Researcher: The target is a DUF7673 domain-containing protein from Xanthomonadaceae: MNEKTKAALERLLAVAGYDSGQSRRVTDFLLSWWNAESCGKFDPTDMWGLDGDIRVDVVTVLIFIASHQTYPDTLGYGREFERLVAEWRPHLVNKY

The starting nanobody, numbered sequentially rather than by an antibody scheme, is: EVQLVESGGGLVQAGGSLRLSCVASGITSDLGRMAWYRQPPGNERDWVATIYTSYVIYADSVKGRFTVSRDNAKNTLYLQMNSLEPEDTATYYCWDGYNNIWGQGTLVTVSS

How does it sit?

Modeller: The structures and binding outcomes here are all computed, and none has been measured. CDR2 lies against the target's W34, E82, V85 and C-terminal tail. In CDR1, R33 forms a salt bridge with target D73. Framework W47 rests on target E37 and S38, while CDR3 reaches target Y71 and T74.

Researcher: Binder Y52 touches target W34 and E82 and hydrogen-bonds to N35 and, through its backbone, Y96. Would Y52F bind better or worse than the start?

Modeller: Worse, by prediction, so the start stays. No reliable pose emerges, but the hydroxyl's bond to target N35 may be missed.

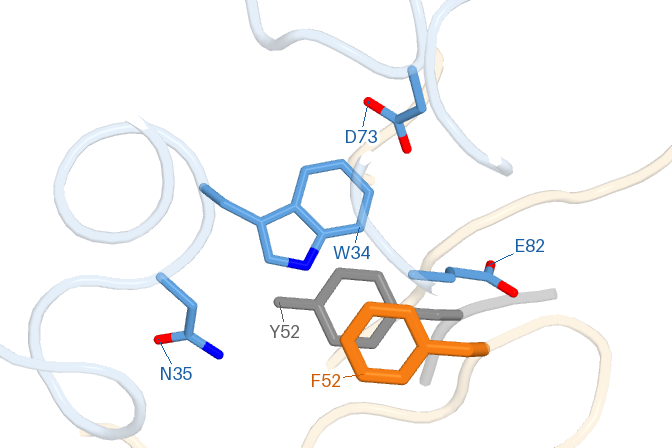
Y52F, with the old side chain gray, the new one orange, and target W34, N35, D73 and E82 blue. Here and below, any dashes link polar atoms that lie close in one sampled model; the discussion ignores those that don't recur across predictions.

Researcher: Binder I57 rests on target L92. Does I57P bind less well?

Modeller: No, it is predicted to bind far better, and becomes the best design so far. Proline meets target S38, while binder Y55 gains a hydrogen bond to target W34 and contact with L92. Some contacts with target E82 and Y96 go. Proline's constrained backbone may reseat the loop.

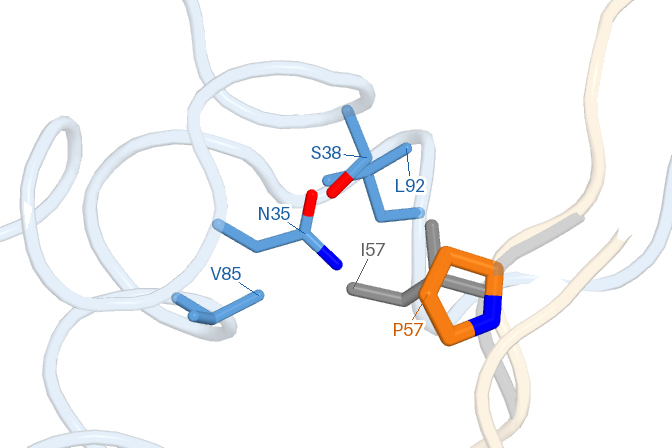
I57P among target N35, S38, V85 and L92.

Researcher: Binder S54 hydrogen-bonds to target E82 through both backbone and side chain. How does S54W affect the favorability of binding?

Modeller: It drops sharply in the prediction, with no dependable pose. Tryptophan removes a hydroxyl suited to the carboxylate and may crowd the turn.

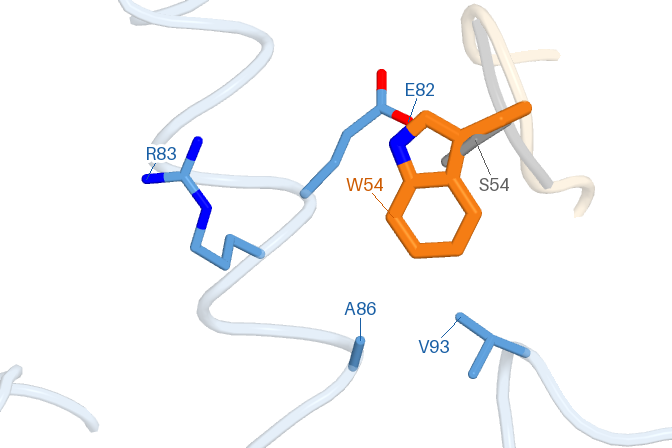
S54W laid onto the earlier pose, near target E82, R83, A86 and V93.

Researcher: Binder Y52 contacts target W34 and N35, T53 bonds to target E82, Y55 touches target W34, E82, V85, L92 and V93, and P57 meets target S38. Should I worry about combining Y52F, T53S, Y55L and P57I?

Modeller: Yes, predicted binding is far worse, and the placement is uncertain. Losing both tyrosine hydroxyls could matter, but this trial cannot separate the mutations.

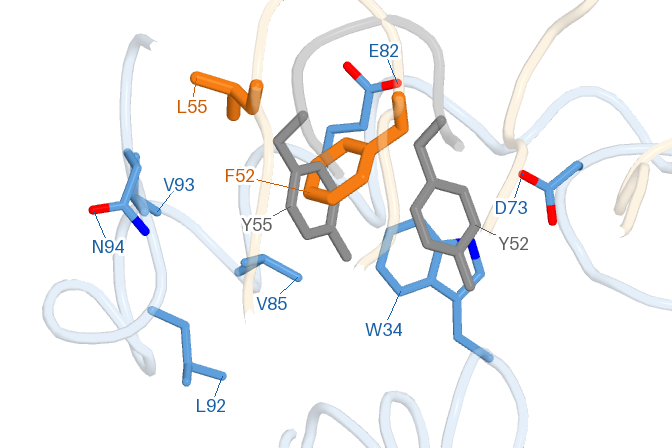
Y55L and Y52F near target W34, E82, V85 and L92.

Researcher: In CDR3, Y98 lies against target T74. Would Y98V bind better or worse?

Modeller: Better, as modelled, so it is carried forward with I57P. Valine only grazes target T74, and the contacts don't explain the gain.

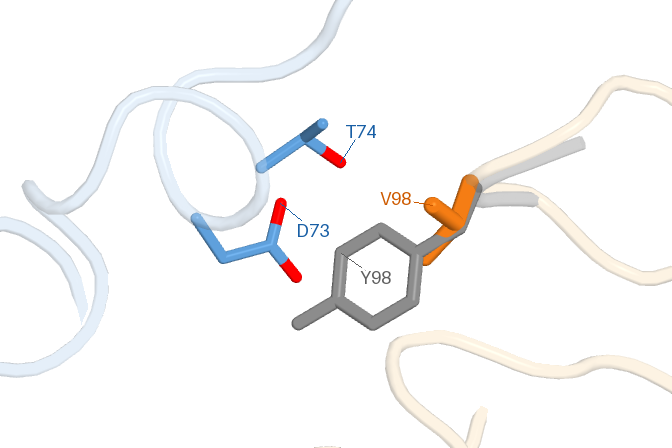
Y98V beside target D73 and T74.

Researcher: Binder Y52 now also bonds to target W34's backbone, T53 and Y55 keep their contacts, and V56 has no steady partner. Does a variant with Y52F, T53R, Y55L and V56T bind less well?

Modeller: Yes, far less well by prediction, without a settled pose. The tyrosines' hydrogen bonds may again be missed, though any of these mutations could contribute.

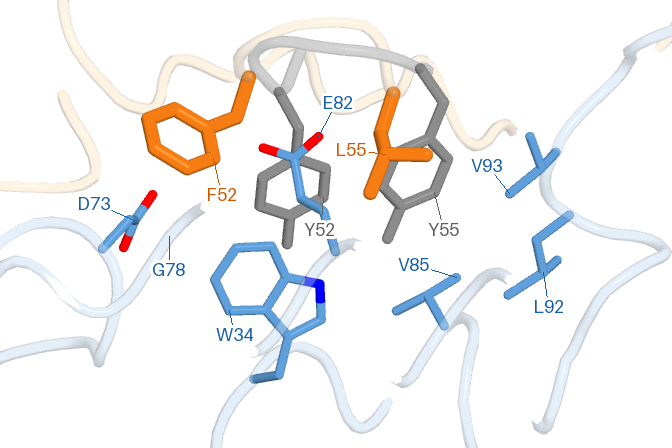
Y52F and Y55L laid onto the earlier pose, near target W34, E82 and V85.

Researcher: Binder Y55 hydrogen-bonds to target W34 and nestles against E82, V85, L92 and V93. What does Y55F alone do to the favorability of binding?

Modeller: Computed favorability falls steeply, and no trustworthy pose remains. Only the hydroxyl is removed, suggesting that this loop arrangement depends on its bond to target W34.

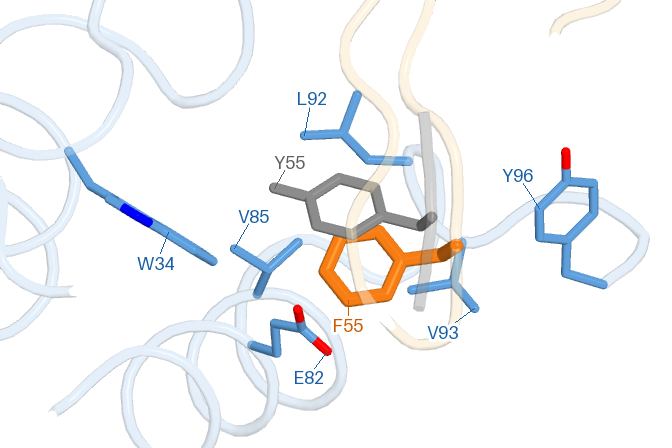
Y55F among target W34, E82, V85, L92 and V93.

Researcher: Binder S54 still bonds to target E82. Is S54W a concern with V98 now in the binder?

Modeller: Yes, binding is again predicted to be far worse, with the pose unresolved. The CDR3 change apparently does nothing to accommodate tryptophan here.

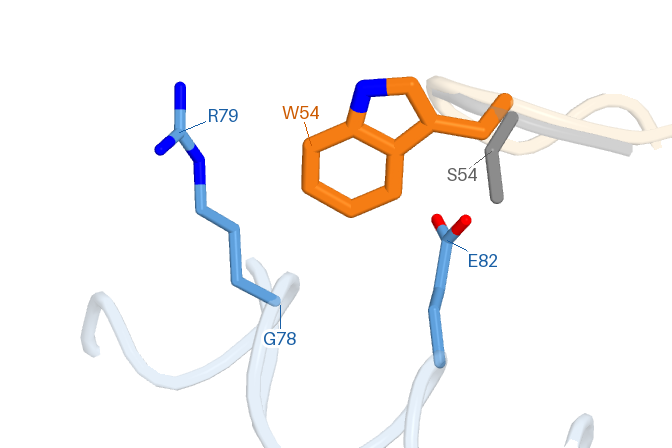
S54W near target G78, R79 and E82.

Researcher: Binder Y52 holds target W34 and N35, V56 lacks a steady contact, P57 meets target S38, and V98 brushes target T74. Would Y52F, V56T, P57I and V98Y together bind better or worse?

Modeller: Far worse in the prediction, with no reliable placement. Undoing both earlier gains while removing the binder's Y52 hydroxyl is a plausible cause.

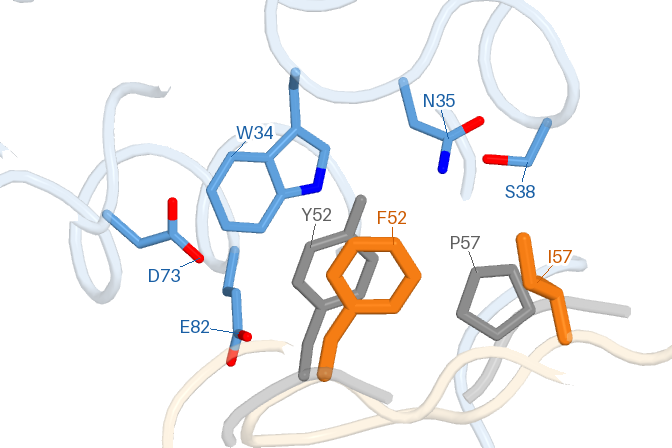
Y52F and P57I near target W34, N35 and S38.

Researcher: Take Y52G, T53F, Y55F and P57I. The old tyrosines both bond to target W34, the threonine's backbone to E82, and the proline touches S38. Does this variant bind less well?

Modeller: No, predicted binding improves, making it the best design so far. The pose shifts. Binder F53 lies on target R79 and E82, F55 on target W34, E82, V85 and V93, and I57 on target W34, L92 and V93. The backbones of binder G52 and F53 bond to target Y96. Binder R33 and T50 gain packing against target W34, while S54 releases target E82.

Glycine may make room for hydrophobic packing to replace the tyrosines' hydrogen bonds, but the gain belongs to the whole set.

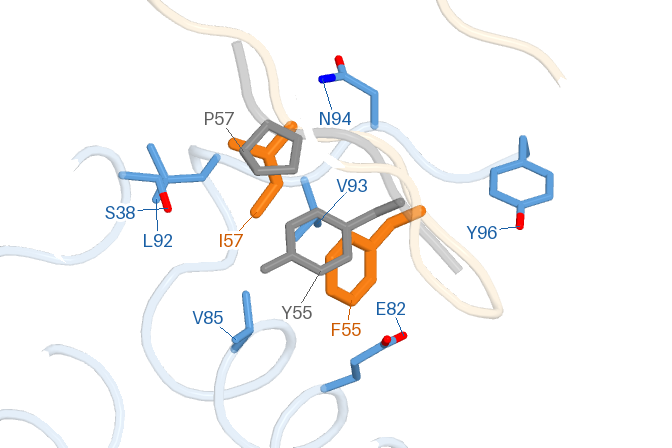
Y55F and P57I among target S38, E82, V85, L92 and V93.

Researcher: With binder F55 against target W34, E82, V85 and V93, how does F55Y affect the favorability of binding?

Modeller: It goes down greatly, as modelled. Tyrosine bonds to target E82's backbone but loses W34, and binder V98 loses its bond to target T74. The hydroxyl that suited the earlier pose seems to misplace the ring in this one.

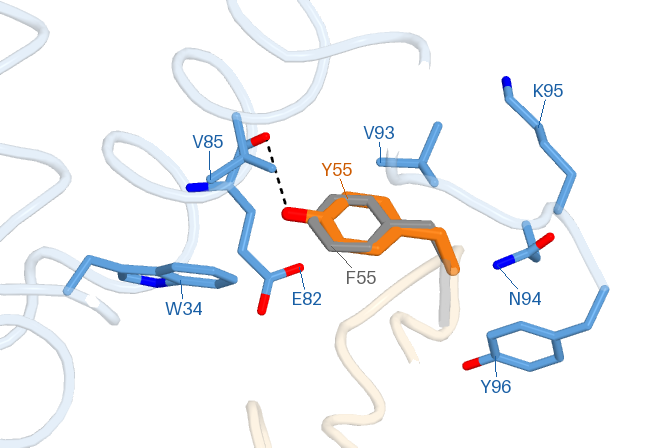
F55Y beside target W34, E82, V85 and V93.

Researcher: Binder G52 has just a backbone bond to target Y96. Should I worry about G52F?

Modeller: Yes, binding is expected to be far worse. Phenylalanine reaches target W34, N35 and E82, but binder T50, F55 and I57 all lose contact with target W34. The ring probably displaces its neighbors.

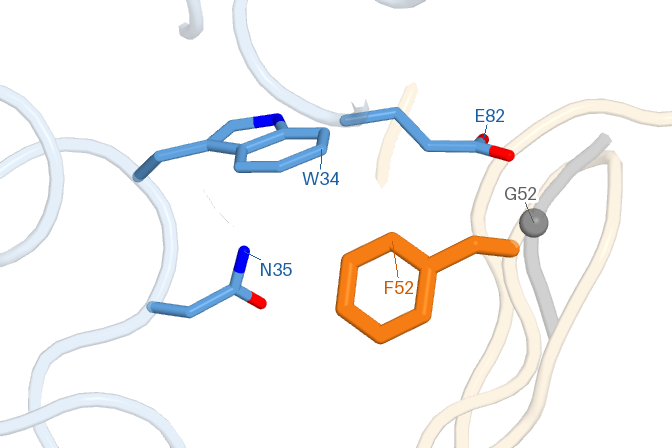
G52F against target W34, N35 and E82.

Researcher: Binder S54 now pairs backbone to backbone with target Y96. Would S54E bind better or worse?

Modeller: Neither. Predicted binding is about the same, so serine stays. Glutamate only skims target E82, N94, K95 and Y96, suggesting that this pose doesn't need the serine hydroxyl.

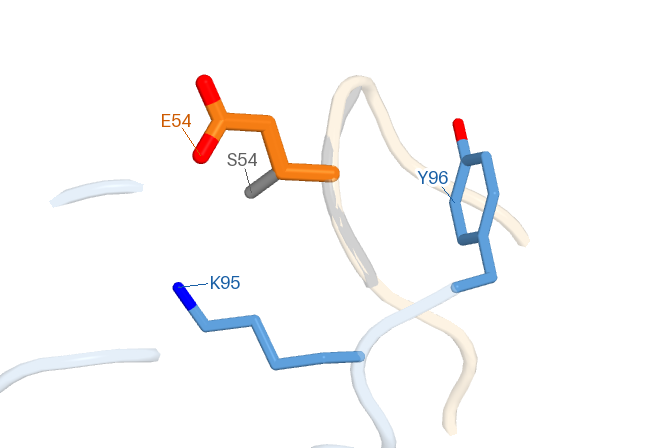
S54E beside target K95 and Y96.

Researcher: Binder R33 lies against target W34, bonds to its backbone and forms the salt bridge with target D73. Does R33G bind less well?

Modeller: Yes, far less well by prediction, leaving no clear pose. Glycine offers neither charge nor reach, so an anchor is probably lost.

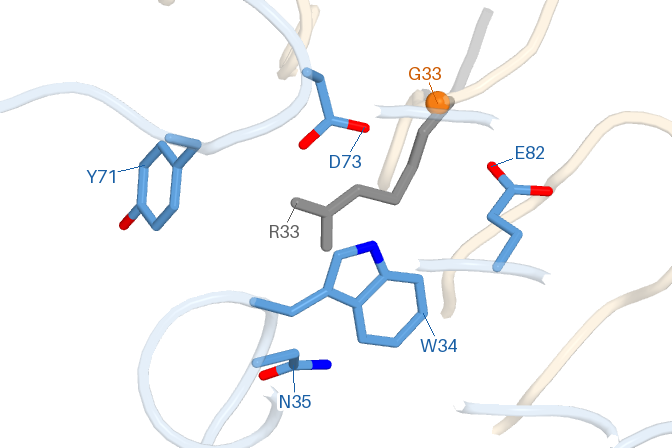
R33G laid onto the earlier pose, near target W34, Y71 and D73.

Researcher: Back at binder F55, which covers target W34, E82, V85 and V93, how does F55H change the favorability of binding?

Modeller: The computed drop is large. Histidine hydrogen-bonds to target E82 and keeps V93, but loses W34 and V85. New polar bonds apparently cannot repay the lost hydrophobic packing.

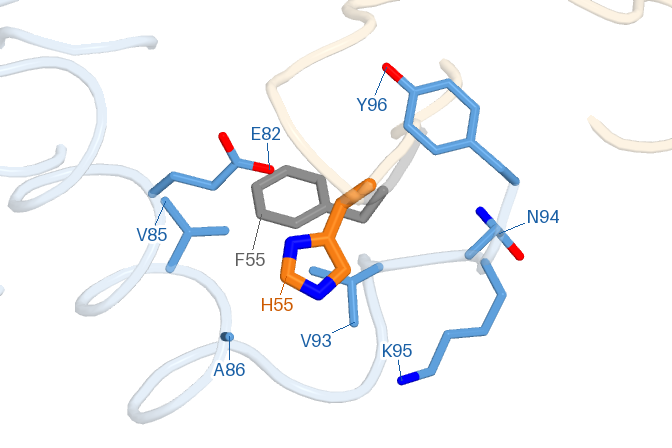
F55H near target E82, V85 and V93.

Researcher: Binder G52, F53 and V56 all contact target Y96. F53 also meets target R79 and E82, V56 bonds to target N94, and binder N100 bonds to target Q69's backbone. Should G52K, F53Q, V56K and N100W together concern me?

Modeller: Yes, predicted binding is far worse, and no convincing pose appears. Lysine may crowd binder position 52, but the individual effects aren't isolated.

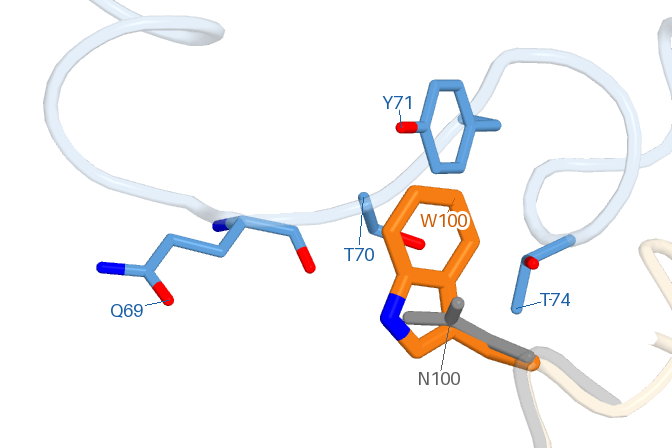
N100W laid onto the earlier pose, near target Q69, T70, Y71 and T74.

Researcher: Which design is best overall?

Modeller: The one carrying Y52G, T53F, Y55F and Y98V, predicted to bind far better than the start and with a well-defined interface: EVQLVESGGGLVQAGGSLRLSCVASGITSDLGRMAWYRQPPGNERDWVATIGFSFVIYADSVKGRFTVSRDNAKNTLYLQMNSLEPEDTATYYCWDGVNNIWGQGTLVTVSS

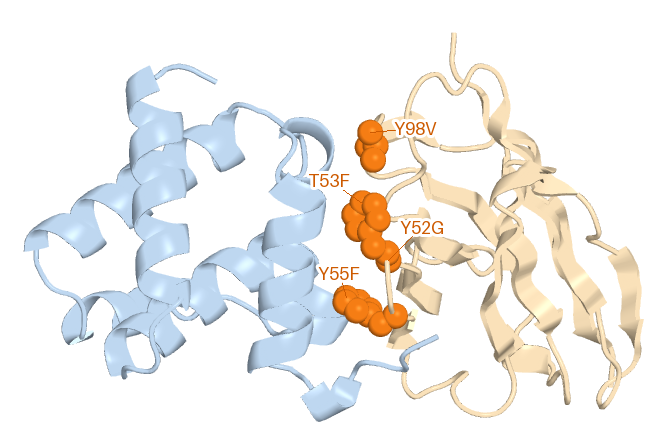
The final complex, with the target pale blue, the binder pale orange and side chains that differ from the start as orange spheres.

Researcher: What does this target want from a binder?

Modeller: The predictions favor arginine at binder position 33, pairing with target D73, and close packing around target W34 from binder T50, F55 and I57, with glycine at 52 apparently leaving room. Binder F53 covers target R79 and E82, though its own contribution is untested, and the CDR2 backbone bonds to target N94 and Y96. Binder position 98 favors valine over tyrosine, at least in the earlier pose. Position 54 accepts glutamate in the final pose but rejects tryptophan in the earlier one.

In the final pose, the predictions argue against removing the binder's R33, putting bulk at 52, or placing a polar ring at 55. These preferences depend on the surrounding loop: position 55 favors tyrosine before the pose shifts and phenylalanine afterward.